Q: The target is acylphosphatase-2 from Theria. Its sequence, possibly one domain of the protein: MSTAQSLKSVDYEVFGRVQGVCFRMYTEDEARKIGVVGWVKNTSKGTVTGQVQGPEDKVNSMKSWLSKVGSPSSRIDRTNFSNEKTISKLEYSNFSIRY
The starting minibinder, which is the first reference: DEELSEEERRLLRRMKRELERELRRIEREVVERGRREGLRGEEGRREAALEFDDRYERLMREAAKRLHRRRPRRYKKLFDELMRLMAEVYERIQ

In silico complex, binder last:
């Protein structure tokens, strides 16, 4: 018997050398590979921010990538996660880059 | 993680040169547009930096598509290496 996982939503902000390294492009690719939805954008203060939603185990995988891996040329100094909560349904149909 | 062939290295060097030329053109266009629109101070620099990075990422997306068409089984490895080469270019232009 399989148990359906709860859906989670989490906001994130990634600090470090994360602009100029195609971080958003790699984030989109990883999100689609893992199977989560949401969005990612650059901020004017030099960070990358966004939101991830999906089954809990997949959101946890994405959180790990956002804090420990990133794009090949990036240097992640730290990643802040906030507003983590259980949701009843996904709020996005895909994962997208916001410009 | 396989080593790159000499043919692949030549391809990446050629692509790097082409992309660097495009990126320098983008940089000039972003600066000129900012001047025309009167963008000044820290806010203007931040907006220019965001536009430059947006244009850079679009340029690199097209490069990835080109690698995929040319080397569909190798393109991820080749693109990762191209990104490493271009990161140095990006920092010099910035």
């Amino acid at each position: 018997m399989s148990t359906a996982q709860s859906l989670k939503s989490v906001d994130y902000e990634v600090f470090g050398r994360v602009q100029g390294v195609c971080f958003r492009m790699y984030t989109e690719d990883e999100a689609r590979k893992i199977g989560v939805v949401g969005w990612v954008k650059n901020t004017s203060k030099g960070t990358v921010t966004g939101q991830v939603q999906g089954p809990e185990d997949k959101v946890n995988s994405m959180k790990s990538w956002l804090s420990k891996v990133g794009s090949p040329s990036s240097r992640i100094d730290r990643t802040n996660f906030s507003n983590e909560k259980t949701i009843s349904k996904l709020e996005y149909s895909n994962f997208s880059i916001r410009y | 993680d396989e080593e790159l062939s000499e043919e692949e290295r030549r391809l990446l060097r050629r692509m790097k040169r082409e992309l660097e030329r495009e990126l320098r053109r983008i940089e000039r266009e972003v600066v000129e547009r900012g001047r025309r629109e009167g963008l000044r101070g820290e806010e203007g620099r931040r907006e220019a930096a965001l536009e430059f990075d947006d244009r850079y990422e679009r340029l690199m997306r097209e490069a990835a598509k080109r690698l995929h068409r040319r080397r569909p089984r190798r393109y991820k490895k080749l693109f990762d290496e191209l990104m490493r080469l271009m990161a140095e270019v990006y920092e010099r232009i910035q």
Structures and binding verdicts alike are computed, the verdicts resting on interface scores from predicted structures, and nothing here is measured. The first step makes three edits in the binder's helix 2: Y56W, R58L and R61E. Where does this variant land relative to the reference?

A: Below it, by prediction. In the reference, the binder's Tyr56 packs on the target's Gly20, Arg58 on Tyr99, and Arg61 on Met25, with a salt bridge to Glu28. Trp56 keeps Gly20 and adds a hydrogen bond to its backbone, while Leu58 has only slight contact with Tyr99. Glu61 gains a hydrogen bond to Tyr99 but sits near Glu28, and the repulsion between two negative charges may be part of the loss. Unedited Asp53 also loses its polar contacts with Gly20, Arg24 and Asn42. The reference is unchanged.

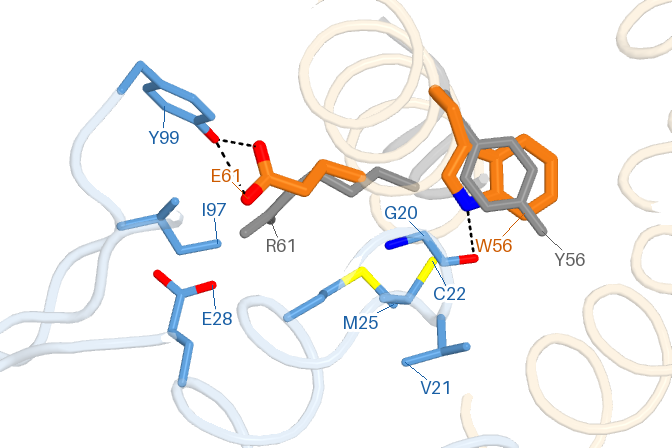
Close-up of Y56W and R61E, with old side chains gray, new ones orange and target residues blue, among them Gly20, Met25, Glu28 and Tyr99. In every panel, a dashed line is a polar contact in that particular model; the text goes by what most predictions agree on, which may be fewer bonds.

Q: The next step edits two helix 2 positions, L50N and R61S, and one in helix 3, F79E. Is this variant worse at binding than the reference?

A: Yes, far worse in the predictions. Leu50 packs on the target's Asn42, Thr43 and Ser44, and Asn50 keeps only a trace of that. Ser61 and Glu79 make no steady contact at all, so Arg61's salt bridge with Glu28 disappears, as does the packing of Phe79 on Met25 and Tyr26. The likely reason is that two greasy side chains give way to polar or charged ones, though the three edits can't be separated. None is kept.

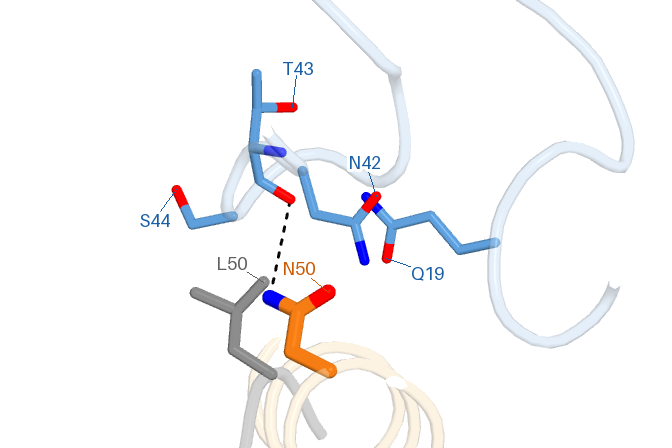
Close-up of L50N beside the target's Gln19, Asn42, Thr43 and Ser44.

Q: Now D54E and R61L in helix 2, with D80W in helix 3. Evaluate the effect on the binder's affinity for the target.

A: Predicted affinity decreases by a large margin. In the reference, Asp54 forms a salt bridge with the target's Arg24 and packs on Tyr99, Arg61 pairs with Glu28, and Asp80 hydrogen-bonds to Tyr26. With the edits, the model finds no placement of the binder it can trust, so there are no new contacts to read. Leu61 can't carry the charge that pairs with Glu28, which may contribute, but the contacts don't show which edit matters most. The reference stays.

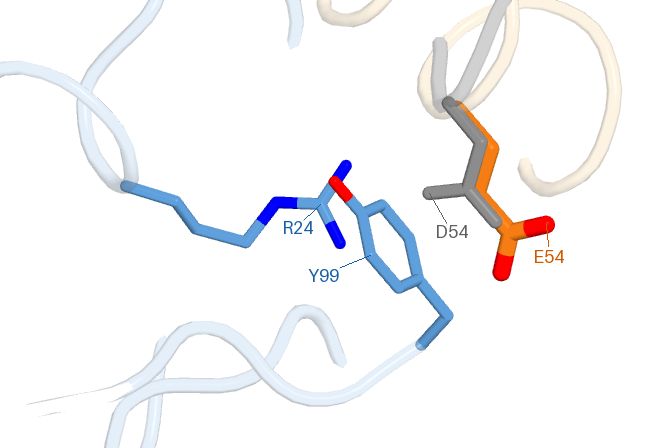
Close-up of D54E with the target's Arg24 and Tyr99.

Q: This step combines L50R and E57D in helix 2 with Y90F in helix 3. Is binding to the target diminished in the variant?

A: Yes, strongly diminished, according to the model. Leu50 covers Asn42, Thr43 and Ser44. Glu57 packs on the target's Cys22, Arg24 and Met25, forms a salt bridge with Arg24 and hydrogen-bonds to the backbone of Met25. Tyr90 packs on Gly20. Again the complex has no dependable predicted arrangement. Putting a charged arginine where leucine packs is a plausible cause, but the three edits arrive together and nothing isolates it. All three are dropped.

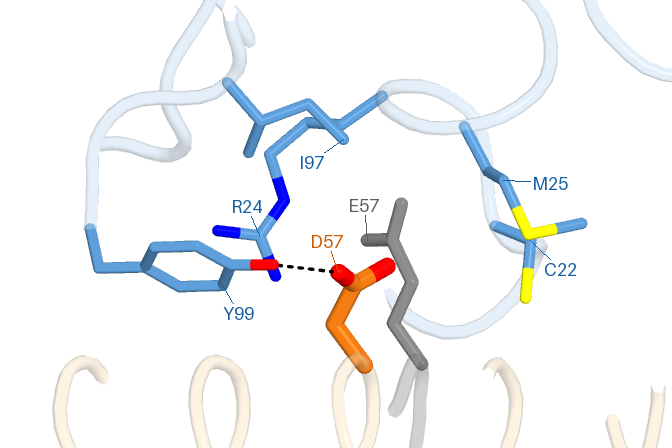
Close-up of E57D with the target's Cys22, Arg24, Met25, Ile97 and Tyr99.

Q: Suppose someone swapped in D80R and M83V, both in helix 3. Would that be an upgrade for binding?

A: Yes, a predicted upgrade. Asp80 gives up its hydrogen bond to the target's Tyr26, and Arg80 packs on Pro72 instead. Met83 touches Val21, Cys22 and Tyr26; the smaller Val83 keeps the first two. Elsewhere, Tyr56 gains a hydrogen bond to the backbone of Gly20 and Tyr90 reaches Gln19, while Asp53 loses its polar contacts with Gly20, Arg24 and Asn42. That mixed ledger doesn't clearly explain the gain. Both edits carry forward into the new reference.

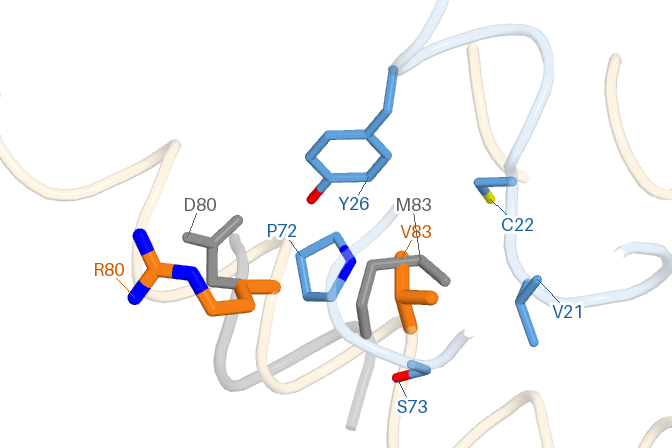
Close-up of D80R and M83V near the target's Val21, Cys22, Tyr26, Pro72 and Ser73.

Q: From that reference, three more helix 3 edits: F79L, A87S and E91R. If adopted, would they be worth keeping for binding purposes?

A: Yes, predicted binding improves with them. Leu79 still packs on the target's Met25 but lets go of Tyr26. Ala87 is only marginally in contact, whereas Ser87 hydrogen-bonds to the backbone of Gly20, something alanine's side chain can't do. That may help. Glu91 had a salt bridge with Arg17, and Arg91 now sits near that same positive charge, which looks unfavorable on paper, so the contacts explain the result only in part. Arg61 also gains Ile97. All three edits join the reference.

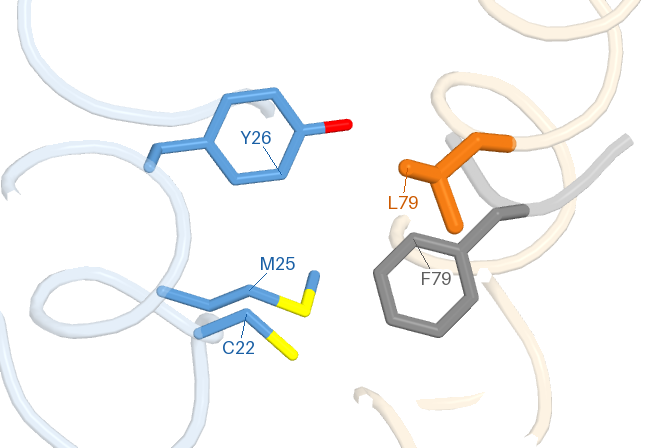
Close-up of F79L with the target's Cys22, Met25 and Tyr26.

Q: The following step returns to helix 2 with E57D and R61W. Where does the variant land relative to the reference?

A: Far below it, as modelled. Glu57 packs on the target's Cys22 and Arg24, with a salt bridge to Arg24 and a hydrogen bond to its backbone. Asp57 keeps the salt bridge, but the whole binder shifts. Trp61 packs on Met25, Tyr26 and Asp29, yet it has no charge to pair with Glu28, a likely cost. Leu50 loses Asn42 and Thr43, and Arg46 loses Ser44. The edits are discarded together, so their shares stay unknown.

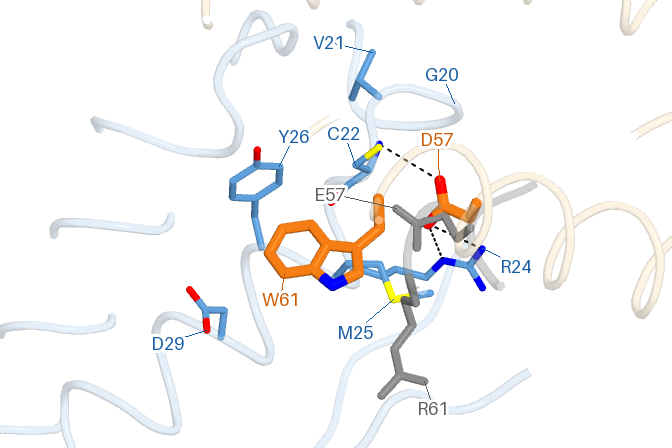
Close-up of E57D and R61W with the target's Gly20, Val21, Cys22, Arg24, Met25, Tyr26 and Asp29.

Q: Helix 3 again, with V83K and Y90I. Is this variant worse at binding than the reference?

A: Yes, worse by prediction. Val83 packs on the target's Cys22; Lys83 leaves it for Met25 and Asp29, with a salt bridge to Asp29. Ile90 packs on Cys22, where Tyr90 had packed on Gly20. The pose shifts, and Leu50 loses Thr43 and Ser44, although Arg46, Ala49 and Phe52 pick up new contacts. One possible reading is that a new salt bridge doesn't repay the disturbed nonpolar packing. The reference holds.

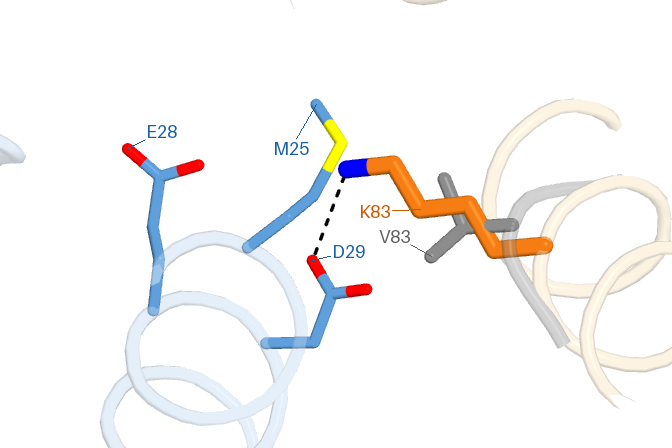
Close-up of V83K, the old binder laid onto the new pose, with the target's Met25, Glu28 and Asp29.

Q: Next, R80Q and Y90E, both in helix 3. Evaluate the effect on affinity.

A: Predicted affinity decreases greatly. Curiously, the edited positions keep their partners: Gln80 still packs on the target's Pro72, as Arg80 did, and Glu90 still packs on Gly20, as Tyr90 did. The visible loss is at Leu50, which no longer packs on Thr43 or Ser44. Glutamate lacks tyrosine's aromatic ring, which may matter, but the contacts don't account for so large a drop. Neither edit is retained.

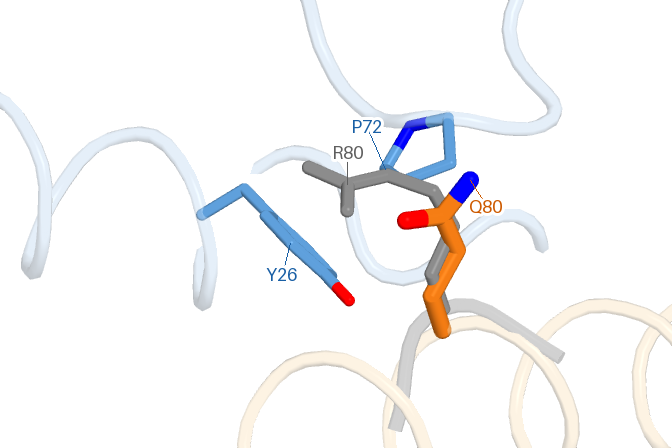
Close-up of R80Q with the target's Tyr26 and Pro72.

Q: Then L50N and E57R in helix 2, plus L79M in helix 3. Is binding diminished in this variant?

A: Yes, and by a wide margin in the predictions. The reference has Leu50 on the target's Asn42, Thr43 and Ser44, Glu57 in a salt bridge with Arg24, and Leu79 on Met25. With the edits, no reliable complex emerges from the modelling. E57R would turn an attraction to Arg24 into a repulsion, a reasonable suspect, though the step doesn't isolate it. The reference remains in place.

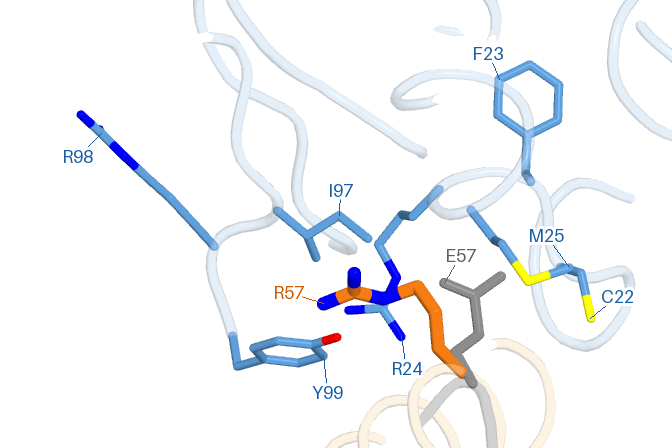
Close-up of E57R, laid onto the earlier design's pose, near the target's Cys22, Phe23, Arg24, Met25, Ile97, Arg98 and Tyr99.

Q: Suppose someone swapped in D53E and R58E in helix 2 and R80L in helix 3. Would that be an upgrade?

A: No, more of a wash, by prediction. Asp53 has a salt bridge with the target's Arg24 and hydrogen bonds to Asn42 and the backbone of Gly20. Glu53 keeps both of those hydrogen bonds and packs on Gln19, but loses the salt bridge. Glu58 still packs on Tyr99 and Leu80 on Pro72, as the arginines did. Lys76 gains a salt bridge with Asp29 while Ser87 loses Gly20. Gains and losses seem roughly to offset each other, and the reference isn't replaced.

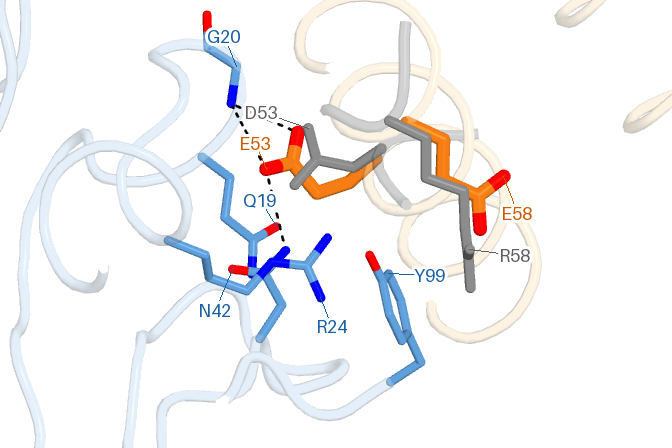
Close-up of D53E and R58E with the target's Gln19, Gly20, Arg24, Asn42 and Tyr99.

Q: Three helix 2 edits now: R46N, D54W and R58W. If adopted, would they be worth keeping?

A: No, predicted binding declines with them. Arg46 packs on the target's Ser44, and Asn46 has no steady contact. Trp54 still packs on Tyr99 but can't form Asp54's salt bridge with Arg24, probably a real cost. Trp58 loses Tyr99 altogether. Leu50 also drops Asn42 and Thr43, outweighing a few small gains by Tyr56, Glu57 and Val83. The edits are set aside.

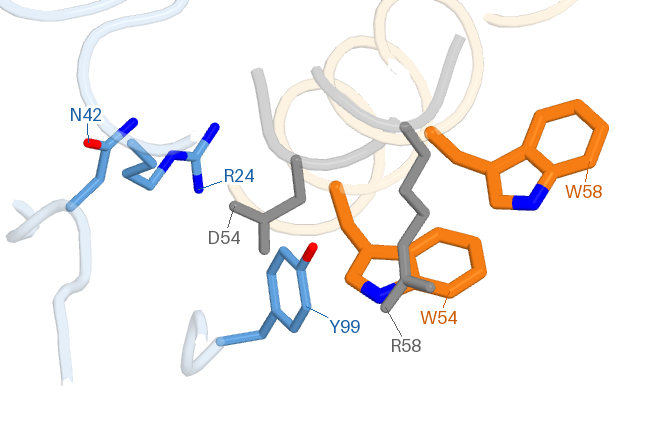
Close-up of D54W and R58W with the target's Arg24, Asn42 and Tyr99.

Q: This step pairs D1S, in the loop at the binder's start, with R80D in helix 3. Where does it land relative to the reference?

A: Above it, in the predictions. Residue 1 has no steady target contact before or after. At position 80, Arg80 packs on the target's Pro72; Asp80 keeps that packing and regains the hydrogen bond to Tyr26 that the starting design had. Arg84 now packs on Pro72 too, though Ser87 loses Gly20. The recovered polar contact is the likelier source of the gain, but the edits weren't tried apart. Both enter the new reference.

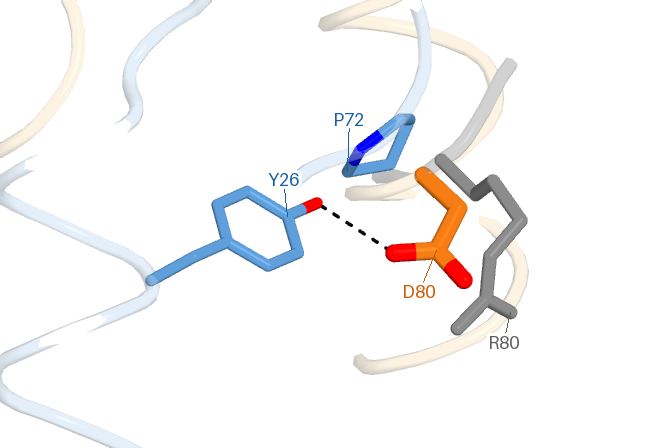
Close-up of R80D with the target's Tyr26 and Pro72.

Q: Now V31F in helix 1 and A48L in helix 2. Is this variant worse at binding than the reference?

A: No, they're comparable by prediction. Neither position has a steady contact with the target, before or after, and no other contact changes. Larger nonpolar side chains away from the interface have nothing on the target to press against, which fits the flat result. The reference stays as it is.

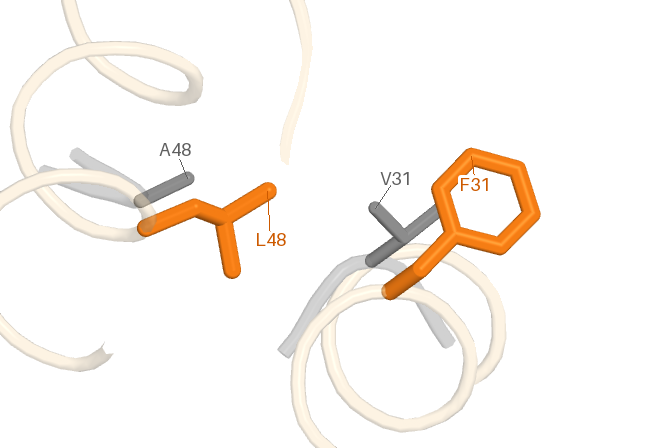
Close-up of V31F and A48L, where no target residue is close enough to be drawn.

Q: Two neighbors in helix 3 come next, L79M and D80L. Evaluate the effect on affinity.

A: Predicted affinity decreases. Leu79 packs on the target's Met25 and Tyr26, while Met79 only grazes them. Leu80 still packs on Pro72 but can't make Asp80's hydrogen bond to Tyr26, and Arg84 loses Pro72. The missing hydrogen bond is a plausible part of the loss, shared with the weaker packing next door. The reference keeps Leu79 and Asp80.

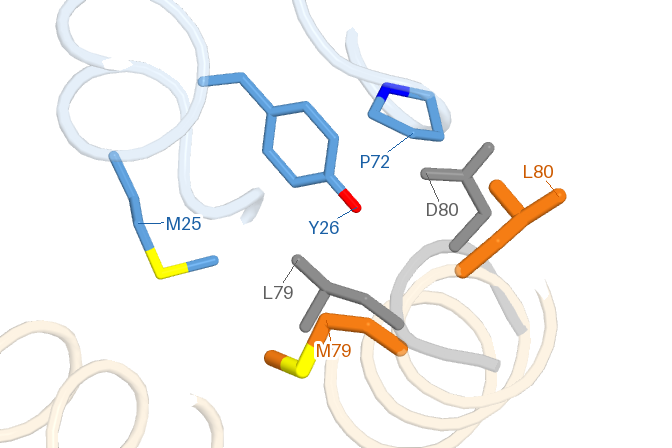
Close-up of L79M and D80L with the target's Met25, Tyr26 and Pro72.

Q: And Y56R in helix 2 with V83F in helix 3: is binding diminished?

A: Yes, severely, as computed. Tyr56 packs on the target's Gly20 and Cys22, and Val83 on Cys22 and Tyr26. The variant yields no trustworthy pose. Arginine brings a charge where an aromatic ring packed, and phenylalanine is much bulkier than valine; either could be to blame. Neither is adopted.

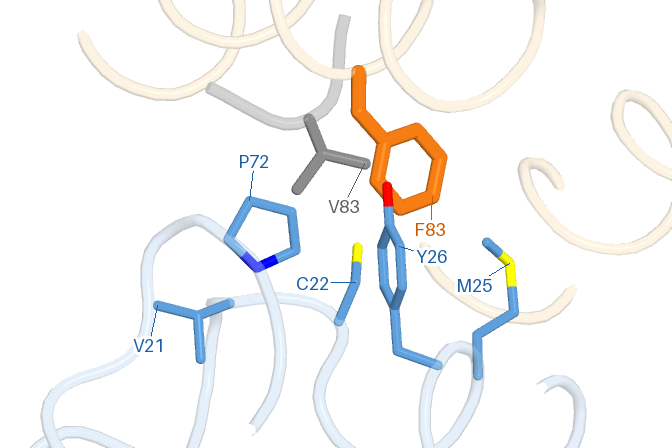
Close-up of V83F near the target's Val21, Cys22, Met25, Tyr26 and Pro72.

Q: Which design finishes as the overall best?

A: The reference set by D1S and R80D, predicted to bind far better than the start. It differs from the start by D1S, F79L, M83V, A87S and E91R, with position 80 back to its original aspartate: SEELSEEERRLLRRMKRELERELRRIEREVVERGRREGLRGEEGRREAALEFDDRYERLMREAAKRLHRRRPRRYKKLLDELVRLMSEVYRRIQ

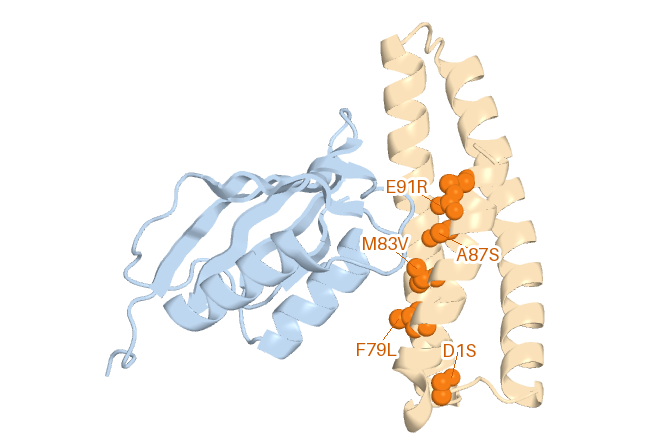
The whole final complex, target pale blue and binder pale orange, with side chains that differ from the start as orange spheres.

Q: What does this target want from a binder?

A: The predictions favor a helix 2 that mixes acids with nonpolar and aromatic packing. Asp53, Asp54 and Glu57 face the target's Arg24, and every step that changed 54 or 57 lost, though always in company; D53E was tolerated in a neutral set. Leu50 should stay nonpolar against Asn42 and Ser44, Tyr56 aromatic by Gly20 and Cys22, and Arg61 positive for Glu28. Position 58 looks more forgiving.

On helix 3, they favor compact nonpolar side chains at 79 and 83, against Met25, Cys22 and Tyr26, an aspartate at 80 that can reach Tyr26 and Pro72, and Tyr90 on Gly20. What to avoid is polar or charged residues at 50 and 79, lost or reversed charge at 57 and 61, and lysine or a bulky ring at 83. Most of these edits were tested in groups, so each lesson is a lead rather than a proof. Arg91 near Arg17 is a reminder that contacts alone don't explain everything.